Q: What are the target and the starting design?

A: The target is a Ner winged helix-turn-helix DNA-binding domain-containing protein from Alphaproteobacteria, possibly just one domain of it: MIDDKRHARIKSALSLKRISLSDIARSLAVTPSTVSIVSRGFRRSRRVEQAIADALGQRPEEIWPDRYRSGSADHHKETAMPAP

The starting design is a 91-residue minibinder: SPGEPDEPTIDELARILREVLAARAEAGAEGRRARDEDIRVVADAMASFLKREIRRVGAREAYRRYRERFERSPEERRVFERAFREGLRRA

Predicted starting complex, target first:
């Protein structure tokens, strides 16, 4: 859950793009702390994770490969198999 | 709690705080600094939640309603008290 290396990468990438947590939070109508909690790995939220990825210009599976259906090279996309 | 809002519920914040405090107890100096930053973020989210509840039901009721979720340790209680004071200040 806690992953200081990934969190540091997210912080660095946001800093380089001059995008604030407040900008992301505003687009989602949530507090900046809510976005930070997801970025820090404490909470799962598809909407917030996607908004962070959009702000970084990346796919969510590039940021969180362990959270999305990534397996073989052919499964790098976020598309999930149908749930039972 | 209603549906699946984008904002964390107070129960989720209590769970996260427990996780951060547990990780802090096992951390070295650098890890403890990172966990202290995490505590500040969680406390701010708690303050935002408590601000909204204080505005909705009043300070006394908000305190009484939510304090029990943070009583597993003295540290949880201290973070709650700090967040409540901040939420009250913002309300």
């Amino acid at each position: 859950m806690i992953d200081d290396k990934r969190h540091a990468r997210i912080k660095s990438a946001l800093s380089l793009k001059r995008i604030s947590l407040s900008d992301i939070a505003r687009s989602l109508a949530v507090t900046p702390s809510t976005v930070s909690i997801v970025s820090r790995g404490f909470r799962r939220s598809r909407r917030v994770e996607q908004a962070i990825a959009d702000a970084l210009g990346q796919r969510p599976e590039e940021i969180w490969p362990d959270r999305y259906r990534s397996g073989s090279a052919d499964h790098h996309k976020e598309t999930a198999m149908p749930a039972p | 709690s209603p549906g699946e809002p984008d904002e964390p519920t107070i129960d989720e914040l209590a769970r996260i705080l427990r996780e951060v405090l547990a990780a802090r107890a096992e951390a070295g100096a650098e890890g403890r600094r990172a966990r202290d930053e995490d505590i500040r973020v969680v406390a701010d989210a708690m303050a935002s939640f408590l601000k909204r509840e204080i505005r909705r039901v009043g300070a006394r009721e908000a305190y009484r309603r939510y304090r029990e979720r943070f009583e597993r340790s003295p540290e949880e209680r201290r973070v709650f008290e700090r967040a409540f004071r901040e939420g009250l200040r913002r309300a």

All structures and binding outcomes here are computational estimates, and none has been measured.

Q: Where does the binder sit?

A: Its N-terminal loop lies along the target's V30, T31, T34, R43 and R47. Its first helix meets the target's F42 and R43. Its second helix reaches the target's I2, D4, R40 and F42 and crosses the helical stretch bearing S33, S36 and I37. This design is the first baseline, and every edit is to the binder.

Q: What does R35->K do in the second helix?

A: The ranking is essentially unchanged, so the baseline stays. Lysine keeps the salt bridge to the target's D4 but loses arginine's contact with I2. Meanwhile, binder E37 gains a salt bridge to the target's R40, and binder D38 comes near the like-charged D4. These shifts may offset one another.

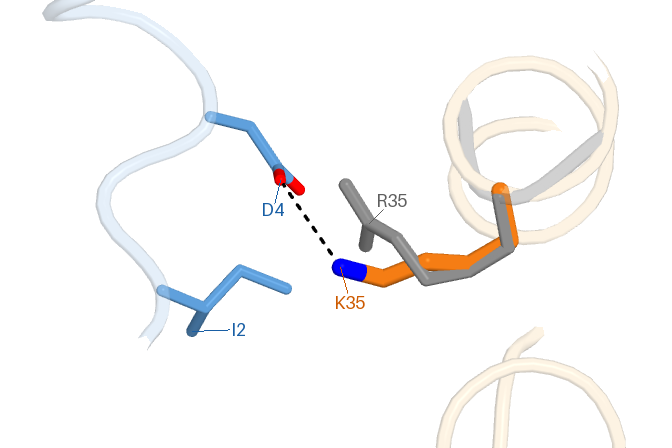
R35->K beside target I2 and D4, with the old side chain gray, the new one orange and target residues blue. Throughout, dashed lines are the polar contacts of just the one model drawn; a bond that most other predictions lack is treated as absent in the text.

Q: And I16->Q, in the first helix?

A: Predicted affinity falls sharply. I16 rests against the target's F42, whereas the glutamine variant cannot be placed reliably on the target. A polar amide is probably a poor substitute for a hydrocarbon beside that aromatic ring.

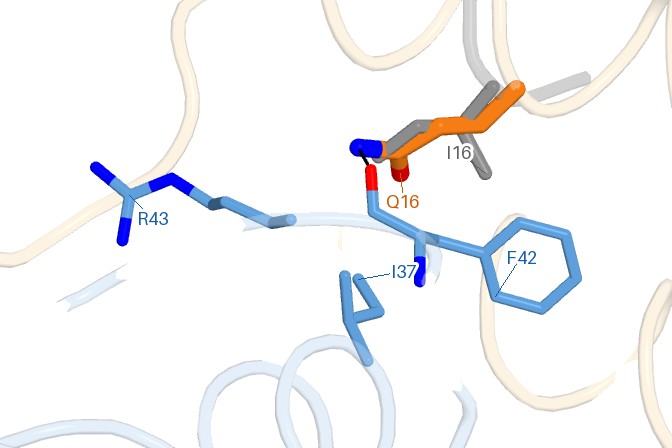
I16->Q with target I37, F42 and R43.

Q: What about A43->R in the second helix with R82->E in the fourth?

A: This variant ranks higher and becomes the baseline. Neither position touches the target consistently, before or after, so the contacts do not explain the gain, and neither edit can be credited alone.

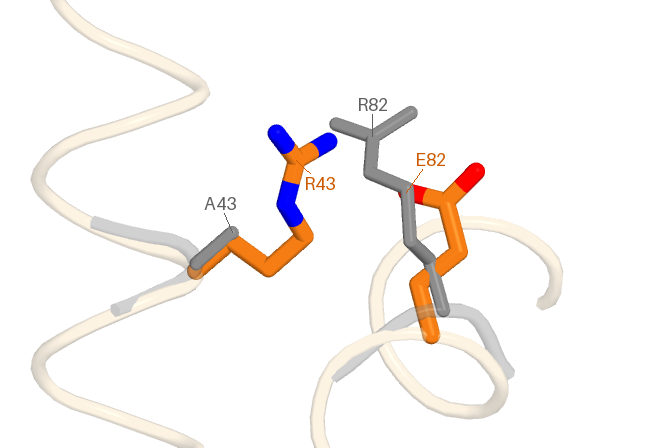
A43->R and R82->E, with no target residue near enough to draw.

Q: How does S48->A fare in the second helix?

A: It is a poorer predicted binder and is dropped. Serine and alanine both only graze the target's T31. The edit removes a hydroxyl, but the contacts do not show why that matters.

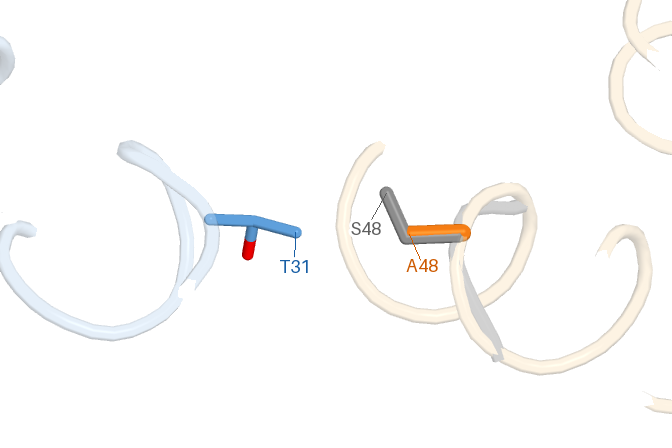
S48->A near target T31.

Q: Suppose S48->A comes with E7->K in the N-terminal loop?

A: The pair is predicted to destabilize the complex greatly. E7 touches the target's V30 and hydrogen-bonds to T34 and the backbone of T31. Lysine has only a backbone hydrogen bond to the target's R43, and binder P8 loses contact with T34. Since S48->A alone costs less, replacing a hydrogen-bond acceptor with a positive donor probably adds to the damage.

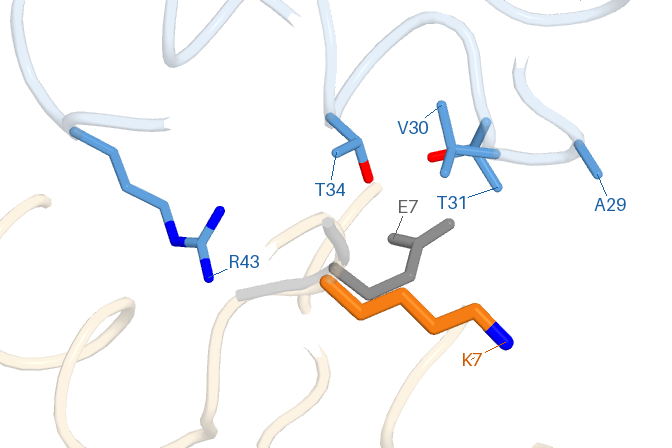
E7->K among target A29, V30, T31, T34 and R43.

Q: What happens with E12->K in the first helix and V41->I in the second?

A: The variant ranks far lower, with no dependable binding geometry. In the baseline, E12 forms a salt bridge with the target's R43, and V41 lies against the target's S33 and R40. Charge reversal could repel the arginine and isoleucine could crowd the surface, but the two effects cannot be separated.

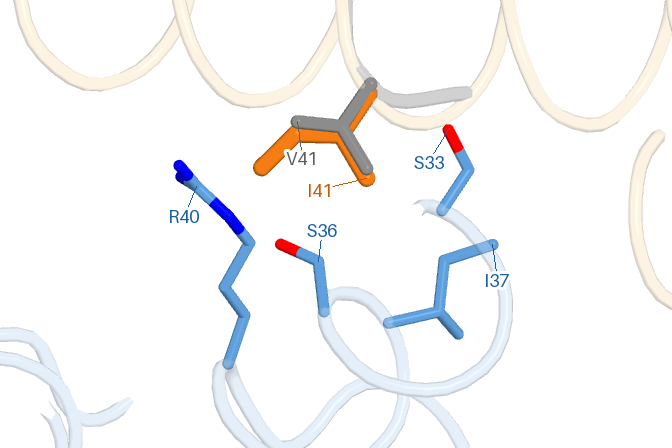
V41->I laid onto the earlier design's pose, with target S33, S36, I37 and R40.

Q: And E7->A by itself?

A: It is computed to be unfavorable. Alanine gives up the contacts with the target's V30, T31 and T34, leaving a backbone hydrogen bond to R43. Binder P5 and D6 each lose a contact too, which suggests that the glutamate helps position the whole loop.

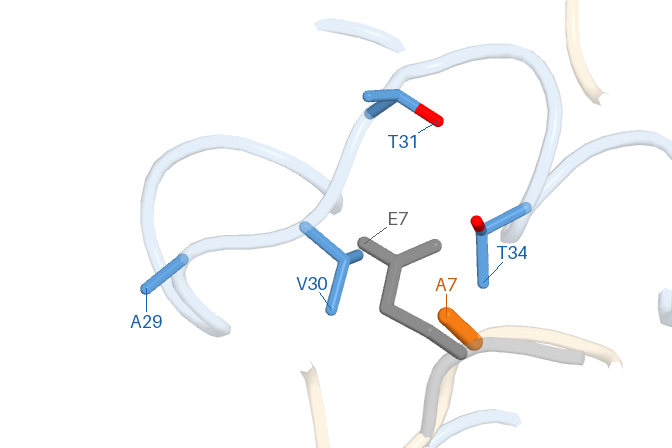
E7->A with target A29, V30, T31 and T34.

Q: What about E7->Y together with L13->I in the first helix?

A: This is a much poorer predicted binder. Tyrosine lies against the target's V30 and T31 but does not reproduce glutamate's hydrogen bonds to T31 and T34. Position 13 also loses its faint contact with the target's I37. Either edit may contribute, though every replacement of E7 loses those same bonds.

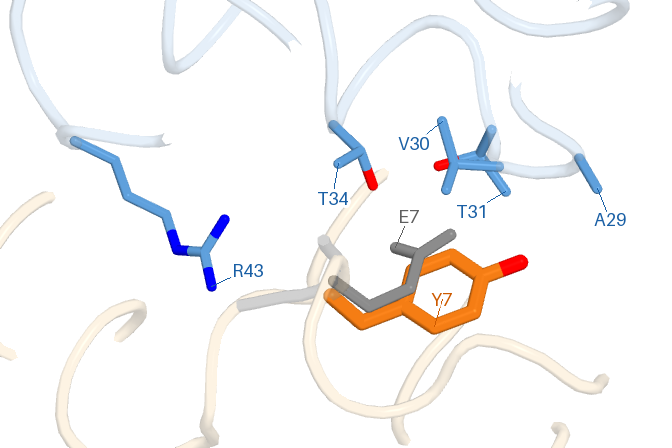
E7->Y among target A29, V30, T31, T34 and R43.

Q: How do P8->S in the loop and R52->I in the second helix do?

A: Predicted affinity drops steeply, and the binder's placement becomes uncertain. In the baseline, P8 nestles against the target's T34 and R43, while R52 makes no consistent contact. Losing the proline ring is the likelier cause, although this pair does not isolate it.

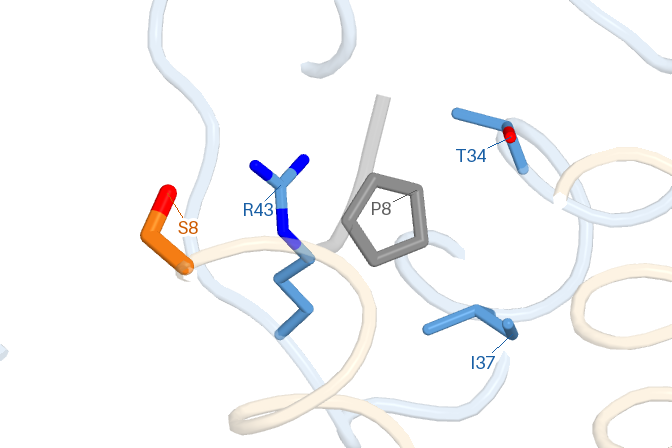
P8->S laid onto the earlier design's pose, with target T34, I37 and R43.

Q: And P8->D alone?

A: It is computed to be strongly unfavorable, again without a reliable pose. Aspartate might seem a good partner for the target's R43, but like serine it lacks proline's nonpolar ring and backbone rigidity. The loop probably depends on one or both.

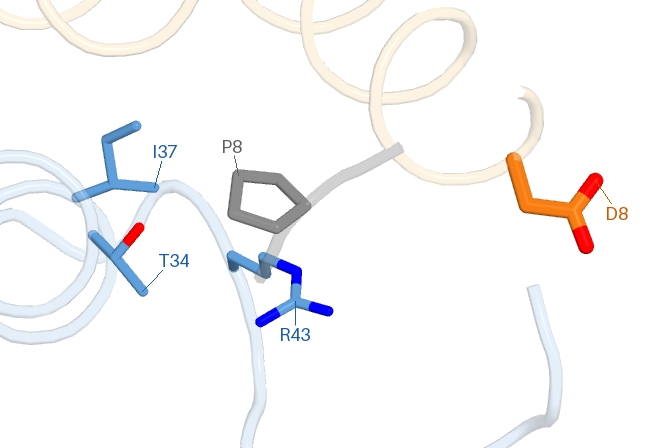
P8->D laid onto the earlier design's pose, with target T34, I37 and R43.

Q: What comes of V41->K with A45->S, both in the second helix?

A: The variant ranks far below the baseline and has no trustworthy pose. V41 normally meets the target's S33 and R40, and A45 brushes S33 and I37. A long, positive lysine may fit badly near R40, and serine adds polarity near I37. Their shares of the loss are unknown.

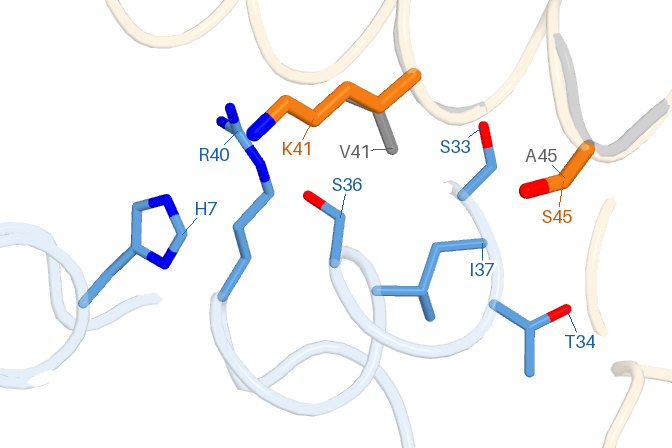
V41->K and A45->S laid onto the earlier design's pose, with target H7, S33, T34, S36, I37 and R40.

Q: What does V41->L do on its own?

A: Predicted affinity falls. Leucine keeps the contact with the target's S33 and reaches S36 and I37 instead of R40. However, binder D44 loses its packing against S33, and binder R35 comes near the like-charged R40. The larger side chain seems to shift the helix, consistent with this spot suiting compact valine.

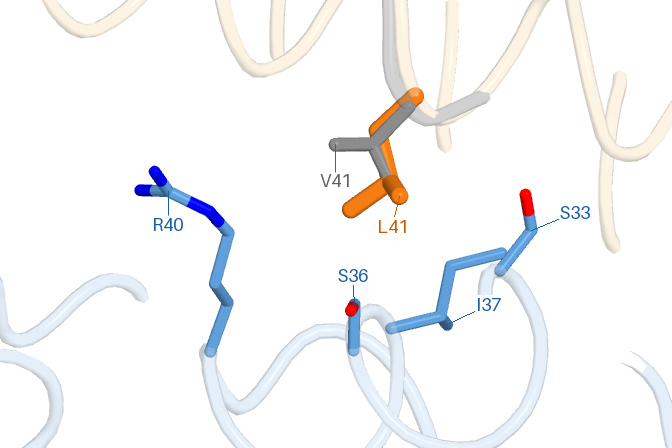
V41->L with target S33, S36, I37 and R40.

Q: And E37->S, in the same helix?

A: It is predicted to stabilize the complex and is carried into the baseline. Glutamate only skims the target's R40, whereas serine hydrogen-bonds to it, although binder V41 loses its own contact with R40. A short, well-placed hydroxyl apparently serves better here than a long, loosely engaged acid.

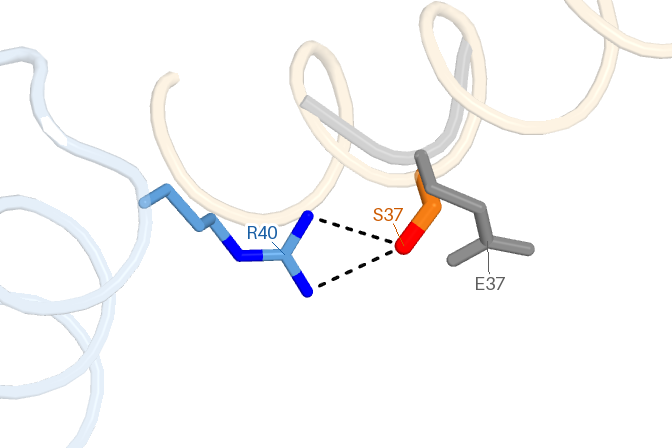
E37->S beside target R40.

Q: What about E12->P and A23->P in the first helix?

A: Together they are computed to be highly unfavorable, and the binder has no well-defined place on the target. E12->P removes the side chain that pairs with the target's R43, while A23 only grazes the target's I2. Proline lacks a backbone amide hydrogen, so either edit could also distort the helix.

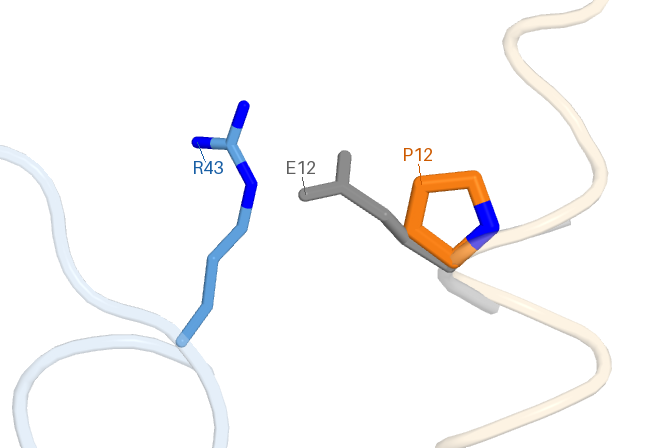
E12->P laid onto the earlier design's pose, with target R43.

Q: How does E12->I fare with D38->L in the second helix?

A: The variant ranks much lower, and its docking is uncertain. In the baseline, E12 forms a salt bridge with the target's R43, while D38 forms one with R40 and touches F42. Hydrophobic replacements can make neither bridge, plausibly leaving both arginines short of a partner.

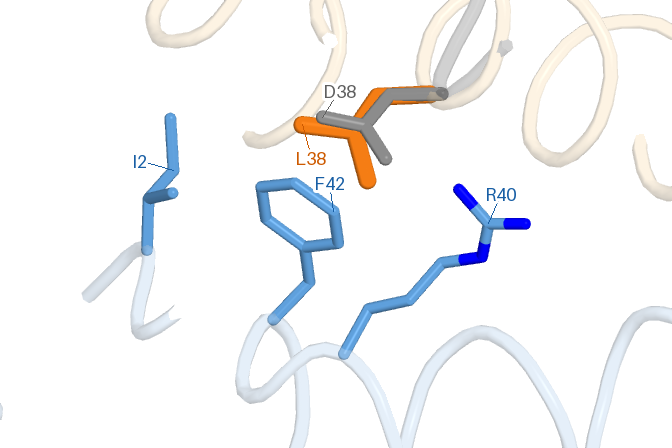
D38->L laid onto the earlier design's pose, with target I2, R40 and F42.

Q: And E19->K in the first helix with D38->S?

A: The result is a poorer predicted binder. Position 19 moves from the target's F42 to I2, while binder R35 loses its contact with I2. Serine at 38 still touches F42 but offers the target's R40 a hydrogen bond in place of a salt bridge. Either the weaker pairing or the shift away from F42 could be responsible.

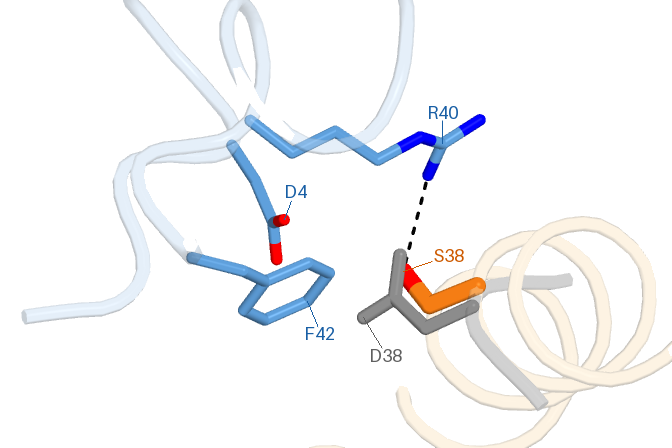
D38->S with target D4, R40 and F42.

Q: What about E19->R with its neighbor V20->I?

A: Predicted affinity rises, and both edits join the baseline. Both positions touch the target's F42 before and after. Arginine's flat guanidinium can suit an aromatic ring, and isoleucine adds nonpolar surface, but neither is tested alone. Binder V41 also gains contact with the target's S36, while binder D38 approaches the like-charged D4.

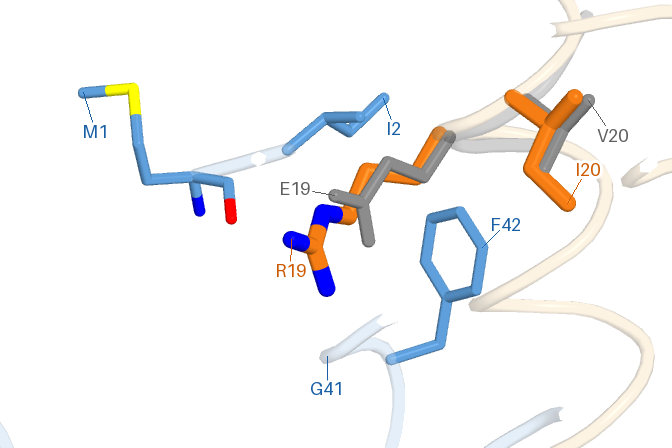
E19->R and V20->I with target M1, I2, G41 and F42.

Q: Which design is best overall?

A: The one carrying E19->R, V20->I, E37->S, A43->R and R82->E. It ranks far higher than the start, and its interface is predicted with confidence: SPGEPDEPTIDELARILRRILAARAEAGAEGRRARDSDIRVVRDAMASFLKREIRRVGAREAYRRYRERFERSPEERRVFEEAFREGLRRA

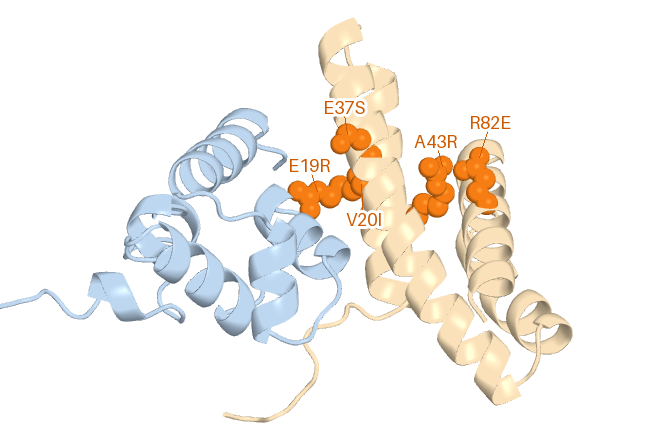
The final complex, with the target pale blue, the binder pale orange and side chains that differ from the start as orange spheres.

Q: What does this target want from a binder?

A: The predictions favor a loop with glutamate at 7, hydrogen-bonding to the target's T31 and T34, and proline at 8 against T34 and R43. Around the target's F42, they favor a hydrophobic residue at 16, with arginine at 19 and isoleucine at 20 supported as a pair.

The best design meets the target's R47, R43 and R40 with acids at 6, 12 and 38, though 6 is never varied and the other two change only in paired edits. Serine at 37 gives R40 another partner. Valine suits position 41, beside binder D44 and its hydrogen bond to the target's S33. Either arginine or lysine at 35 can pair with the target's D4, and serine is preferred to alanine at 48.

The predictions argue against replacing E7 or P8, making 16 polar or enlarging 41. Less directly, they also discourage removing the acids that face the target's arginines or putting prolines into the first helix.